Side-chain changes in a nanobody designed against a Kordiimonas DUF3168 protein

The target was a DUF3168 domain-containing protein from Kordiimonas sediminis, possibly just one domain of it. The site was mostly beta strand, bordered by a helix and a loop.

Target sequence: MTRFAAGPLQAGVRDVLQASLPVMESIASLYDTVPETAVSPYLYFGASEEVAEDTKTLTGRSITFDLGIVAGSGGQCTVKSLFSLIDTALKDGGLAVSGWSLVSLSLVSARVDANQKTLQGTIAQRTTEGVLRYKALLFQQQS

Starting nanobody: DVQLQASGGGSVQAGGSLRLSCVASQNVSSFLSIGWYRQVPGSQRERVALIYKDAIIYAGSVEGRFTISRDNAKNSIYLQMNNLKPEDSAVYYCRARRNREYWGQGTQVTVSS

Modelled complex:
């Protein structure tokens, strides 16, 4: 009875991040799919990959997943501060994954990029984007 | 409150051995998982060895060389590190998880070629 942990993990991550939004400098939205009308700042779920890590007796999954940050004009310092808040929430905020024991959660990488849009030859918008990549090890709970 | 005290680090030549110890302020069997992580300056902490129930999970780079063990009577876990390589040089952290993560202060391991 092999099951995937990606859905439950994303739901758990959503719950923890939603509870932490009040301290994330007015980020109001966490998107599964970013709408064309999205206004920064916001968070979103990025790429993920799930790999089997079964033992003789336990169903295990290793999941690598991305969390994206699109900040307003606050710059790289704002994104890096959000990295710290997100990491604290995920590791210390009681992250629970329904049907699975989350036995390990590790930061793989954090990347920051600055982007510009121009309008009529001037810079009309500056955004700073960040991507956090995590690796989770989960084992299916036995009832 | 959970306290984790790691010890046993030091300097050794390549091919040598060290044994790390971690003493917990609570029964080590009370945690969902417990084990060892390491960090090289400029990199993120990485999992080295982890105990979850009767399963032991090693990083591929240390499998066959490192052995994690648990002594419930002493509220301790150990990491026996054999055939050490320079790339094993790092600060080693004891880590436990229940509904959140708890970390010790770390112990330095230095392996010279």
């Amino acid at each position: 009875m092999t099951r995937f942990a990606a859905g439950p993990l994303q739901a758990g991550v959503r719950d923890v991040l939603q509870a932490s939004l009040p301290v994330m400098e007015s980020i109001a939205s966490l998107y599964d799919t970013v709408p064309e009308t999205a206004v920064s700042p916001y968070l979103y779920f990025g790429a993920s990959e799930e790999v089997a890590e079964d033992t003789k007796t336990l169903t295990g999954r290793s999941i690598t997943f991305d969390l994206g940050i699109v900040a307003g004009s606050g710059g790289q310092c704002t994104v890096k501060s959000l990295f710290s808040l997100i990491d604290t929430a995920l590791k210390d905020g009681g992250l629970a994954v329904s049907g699975w024991s989350l036995v390990s959660l590790s930061l793989v990488s954090a990347r920051v990029d600055a982007n510009q849009k121009t309008l009529q030859g001037t810079i009309a918008q500056r955004t700073t984007e960040g991507v956090l990549r995590y690796k989770a090890l989960l084992f299916q709970q036995q009832s | 409150d959970v306290q984790l005290q790691a010890s046993g680090g030091g300097s050794v030549q390549a091919g040598g051995s060290l044994r790390l110890s971690c003493v917990a302020s609570q029964n080590v069997s009370s945690f969902l998982s417990i084990g060892w992580y390491r960090q090289v300056p400029g990199s993120q902490r990485e999992r080295v060895a982890l105990i979850y129930k009767d399963a032991i999970i090693y990083a591929g780079s240390v499998e066959g060389r490192f052995t994690i063990s648990r002594d419930n009577a002493k509220n301790s876990i150990y990491l026996q590190m054999n055939n050490l390589k320079p790339e094993d040089s790092a600060v080693y952290y004891c880590r436990a998880r229940r509904n959140r993560e708890y970390w010790g202060q770390g112990t330095q391991v230095t392996v010279s070629s």

The site took in the target's strand residues Ser101 to Val108, Leu137 and Phe139, helix residues Lys91 and Asp92, and loop residues Thr55, Thr57 and Leu58. Numbering is sequential along each chain, with no antibody scheme. All structures and binding effects here were computed, not measured. Each mutant was compared with the parent, meaning the best design up to that point.

The first mutant, Arg97→Val in CDR3, was predicted to destabilize the complex severely. Arg97 had hydrogen-bonded to the backbone of target Leu102 and packed against Leu102 and Val103. Valine is short and has no side-chain donor, so it probably could not do both jobs. The mutant could not be placed reliably on the target.

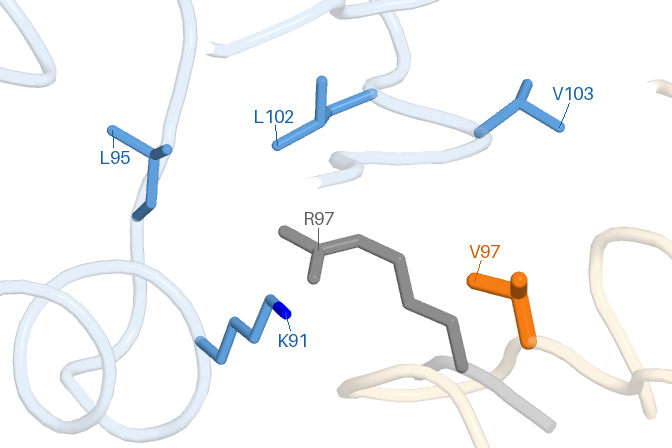
Arg97→Val beside target Lys91, Leu95, Leu102 and Val103, with the old side chain gray, the new one orange and target residues blue, as in all close-ups. The close-ups each come from a single predicted structure, whose polar contacts are dashed; a bond that most other predictions lack is treated as absent in the text.

With Leu32→His and Ser33→Arg in CDR1, predicted affinity fell steeply. Leu32 had rested on target Val103, while Ser33 hydrogen-bonded to that residue's backbone. A polar ring and a long charged chain may have fitted this hydrophobic spot poorly, but no dependable model emerged, and the two effects could not be separated.

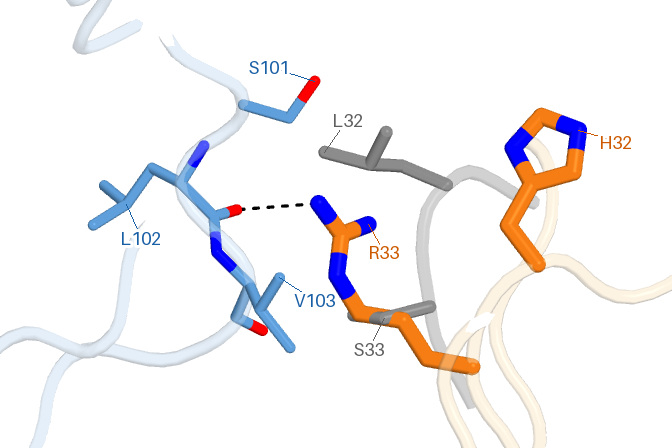
Leu32→His and Ser33→Arg near target Ser101, Leu102 and Val103.

Asp54→Tyr in CDR2 was predicted to diminish binding greatly. Asp54 had no persistent target contact, and the mutant's position was uncertain, so the contacts did not explain this. Crowding of the nearby target loop by the ring was one possibility.

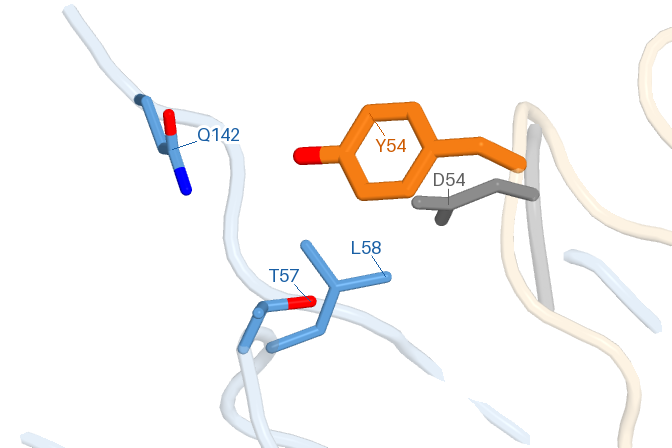
Asp54→Tyr near target Thr57, Leu58 and Gln142.

Ser33→Thr in CDR1 brought a large fall in predicted affinity. Threonine retains a hydroxyl that could in principle reach the target's Val103 backbone, yet no convincing complex was obtained. The extra methyl branch presumably lacked room.

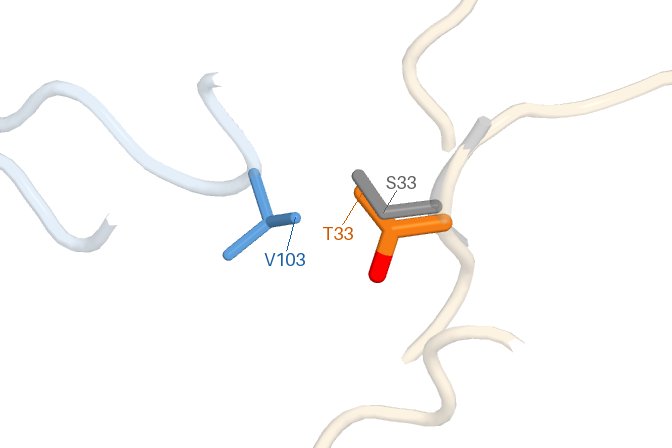
Ser33→Thr next to target Val103.

Ser33→Ala with Asp54→Glu left predicted affinity about level, and the parent was kept. Ala33 gave up the hydrogen bond but packed against target Val103. Glu54 hydrogen-bonded to target Thr57 and leaned on Leu58, and framework Gln44 gained a bond to the target's Val108 backbone. Gains may have offset a loss, but tolerance of alanine suggested that small size mattered more at position 33 than the hydroxyl.

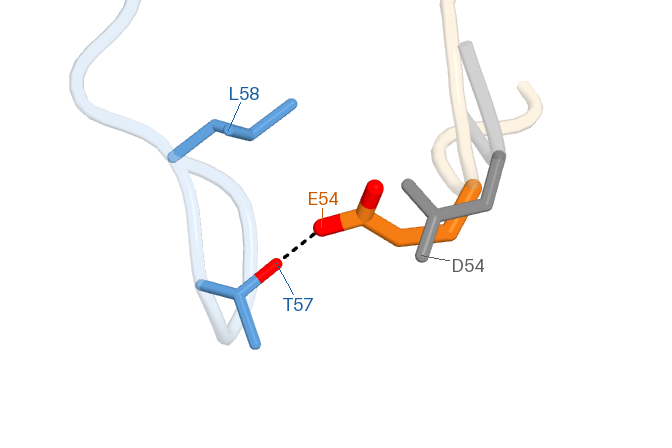
Asp54→Glu beside target Thr57 and Leu58.

Arg95→Tyr in CDR3 was predicted to stabilize the complex, and this mutant became the parent. Arg95 had hydrogen-bonded to the target's Val103 backbone, whereas tyrosine only grazed Val103, Ser104 and Leu105. Meanwhile, nanobody Glu101 came to rest against target Lys91. Perhaps burying the arginine's charge had cost more than its bond repaid.

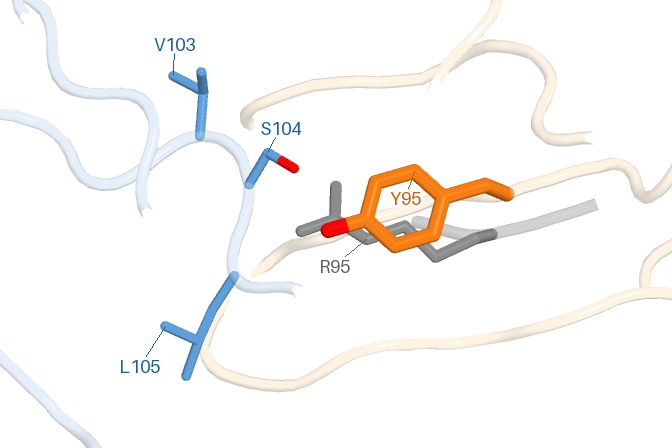
Arg95→Tyr facing target Val103, Ser104 and Leu105.

Glu101→Asp in CDR3 made little difference to predicted binding and was not adopted. Packing against target Lys91 gave way to glancing contact with Lys91, Asp92 and Leu105. The shorter side chain kept its charge, and that packing apparently contributed little.

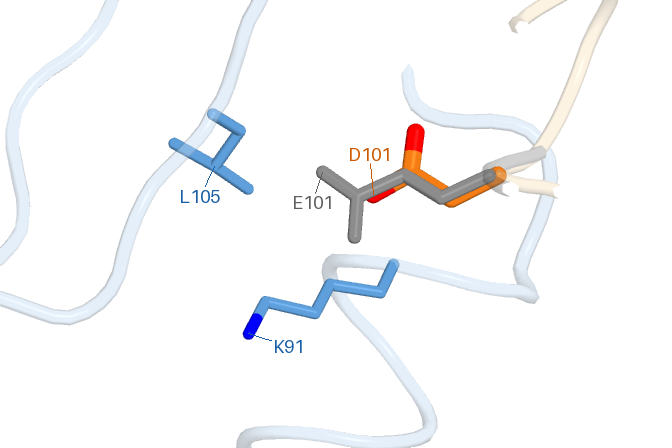
Glu101→Asp near target Lys91 and Leu105.

Combining Tyr95→Arg with Arg97→Tyr in CDR3 was predicted to destabilize the complex badly, and the binding mode became uncertain. The first change merely restored the starting residue, which had supported a modelled complex, so suspicion fell mainly on the second. Like valine, tyrosine probably could not reproduce Arg97's packing and its bond to the target's Leu102 backbone.

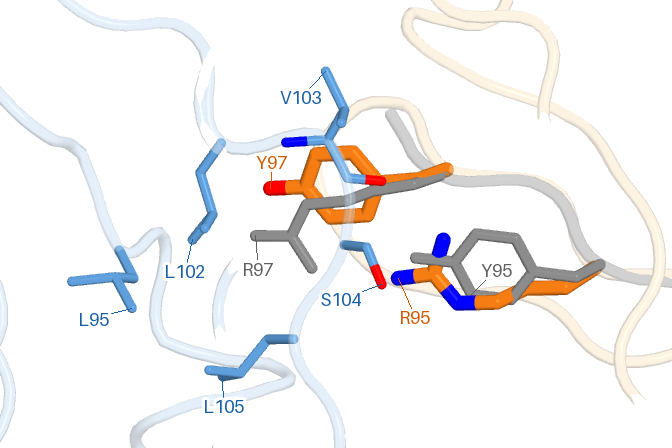
Tyr95→Arg and Arg97→Tyr overlaid on the parent's pose, with target Leu95, Leu102, Val103, Ser104 and Leu105.

Predicted affinity fell with Arg100→Gly in CDR3. Arg100 had lain against target Asp92 and formed a salt bridge with it, while glycine only brushed Lys91. Losing the charge pair was the likely cause, although glycine may also have loosened the loop.

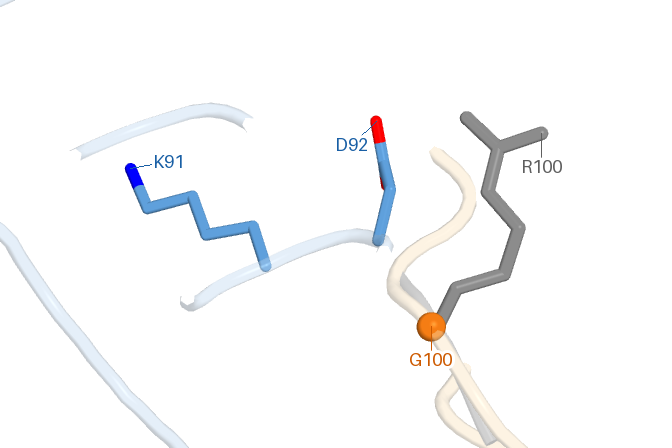
Arg100→Gly beside target Lys91 and Asp92.

The CDR3 pair Asn99→Asp and Glu101→Thr was predicted to diminish binding. Asn99 had skimmed target Lys91 and Gly94, and aspartate retained only the light Gly94 contact. Thr101 replaced packing on Lys91 with a hydrogen bond between the backbones, and nanobody Arg97 gained one to the target's Leu95 backbone. These new bonds did not explain a loss. Moving a negative charge within a loop facing both Lys91 and Asp92 may have hurt, but neither change was tested alone.

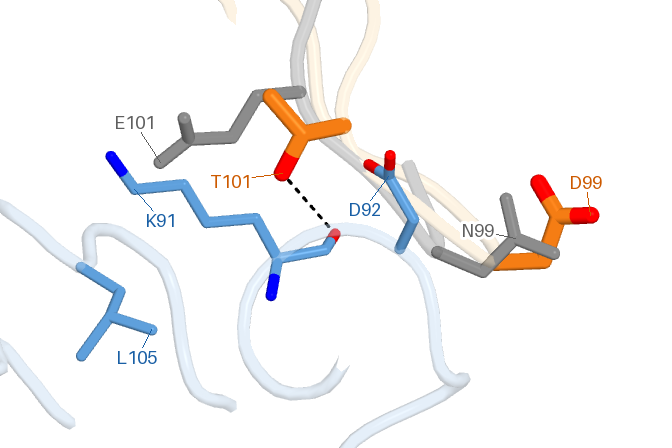
Asn99→Asp and Glu101→Thr near target Lys91, Asp92 and Leu105.

Leu32→Phe in CDR1 sent predicted affinity sharply down. In this parent, Leu32 sat against target Ser101 and Val103. Phenylalanine is hydrophobic too, but the mutant had no trustworthy placement, suggesting that a broad, rigid ring did not fit.

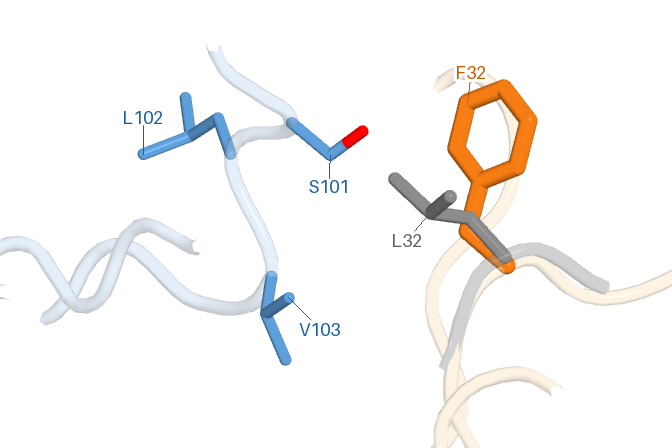
Leu32→Phe near target Ser101, Leu102 and Val103.

Leu32→Val in CDR1 with Tyr95→Ser in CDR3 was predicted to boost binding, and both were carried forward. Val32 only lightly touched target Ser101 and Val103, Ser95 made no lasting target contact, and nanobody Glu101 no longer packed against target Lys91. Thinner contacts could not explain a gain. Relief of crowding was plausible, though neither change could be credited separately.

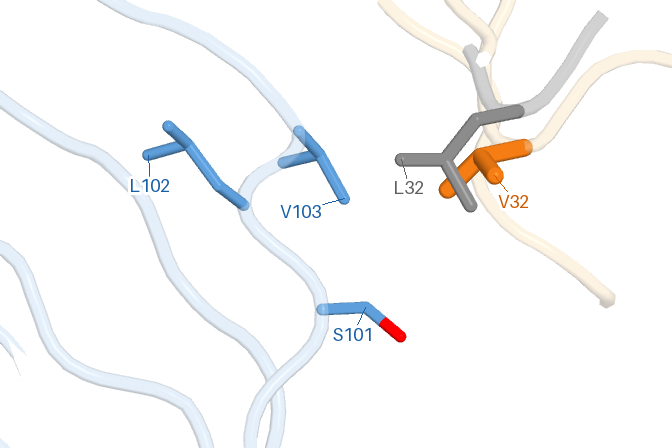
Leu32→Val beside target Ser101, Leu102 and Val103.

Predicted affinity rose with Val32→Leu and Ile34→Thr in CDR1, giving a new parent. Leucine recovered its packing against target Ser101 and Val103, and framework Arg47 packed against target Leu137. Neither residue at position 34 contacted the target consistently, so any effect there was probably indirect. The shares were unknown, but this result suggested that the previous gain had not depended on valine.

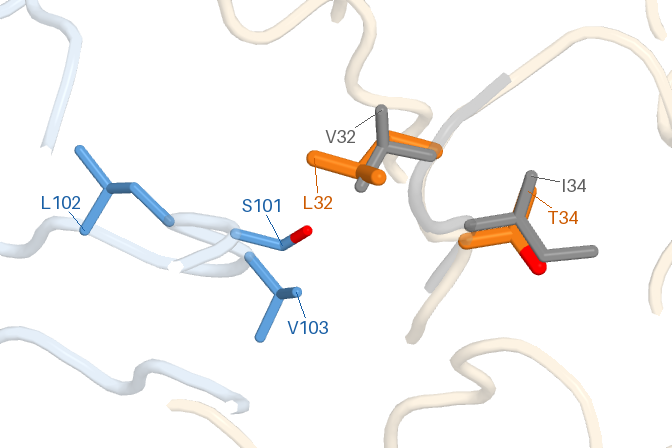
Val32→Leu and Ile34→Thr with target Ser101, Leu102 and Val103.

Leu50→Asp in CDR2 with Arg100→Leu in CDR3 was predicted to destabilize the complex drastically. Leu50 had packed against target Val103, and Arg100 had paired with target Asp92. The mutant offered a charge to the hydrophobic partner and a hydrocarbon to the charged one. Either mismatch could have contributed, and no reliable structure was available to distinguish them.

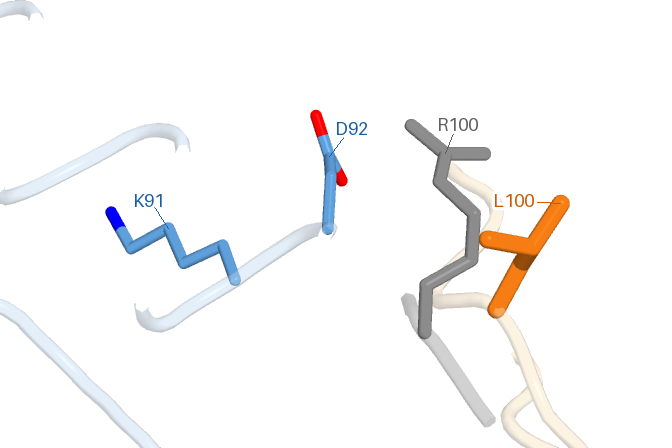
Arg100→Leu overlaid on the parent's pose, with target Lys91 and Asp92.

For Leu50→Phe with Arg100→Tyr, predicted affinity dropped heavily. Tyrosine could not make the salt bridge to target Asp92, and phenylalanine may have been too bulky against target Val103. The placement was again uncertain. Glycine at position 100 had cost less in an earlier parent, which hinted at an added penalty from the change at 50 or from bulk at 100.

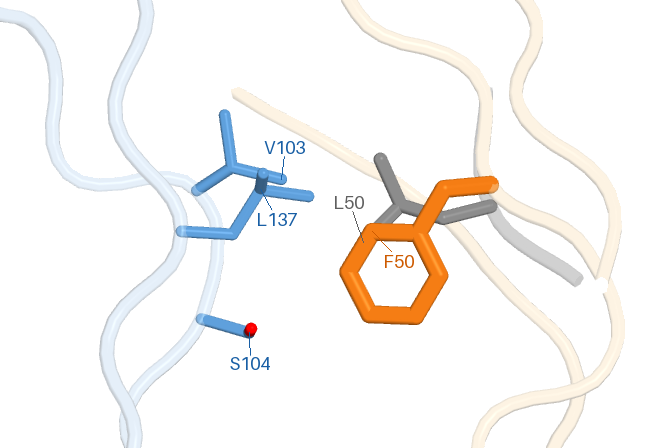
Leu50→Phe near target Val103, Ser104 and Leu137.

The best design was therefore the mutant from Val32→Leu and Ile34→Thr, which differed from the start only by Ile34→Thr and Arg95→Ser. Its predicted binding was far stronger than the starting nanobody's, with moderate confidence in the modelled interface.

Final nanobody: DVQLQASGGGSVQAGGSLRLSCVASQNVSSFLSTGWYRQVPGSQRERVALIYKDAIIYAGSVEGRFTISRDNAKNSIYLQMNNLKPEDSAVYYCSARRNREYWGQGTQVTVSS

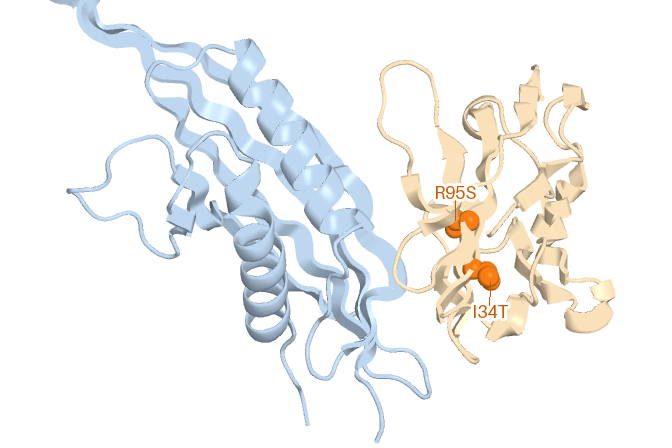
The final complex, with the target pale blue, the nanobody pale orange and side chains that differ from the start as orange spheres.

Overall, the predictions favored a snug fit around target Val103, with leucine at nanobody positions 32 and 50 and a small, unbranched residue at 33. They favored arginine at 97 for the target's Leu102 backbone and at 100 for its Asp92. Position 95 did better uncharged, even without a target contact, and the best design paired serine there with threonine at 34. Acidic residues were tolerated at 54, where aspartate hydrogen-bonded to target Thr57 in the final model.

The remaining contacts came from positions that were never varied. Nanobody Tyr52 covered target Leu58, Val103 and Phe139 and hydrogen-bonded to Ser101, while nanobody Ala55 and Ile57 met target Thr55 and Phe139, respectively. In the framework, Tyr37 and Arg47 hydrogen-bonded to target Ser104, and Gln44 lay against target Leu107 and Val108.

The predictions argued against aromatic rings at 32 or 54, branching or bulk at 33, and replacing Arg97 or Arg100. Aspartate and phenylalanine at 50 also looked unfavorable, though each was tried only alongside the loss of Arg100.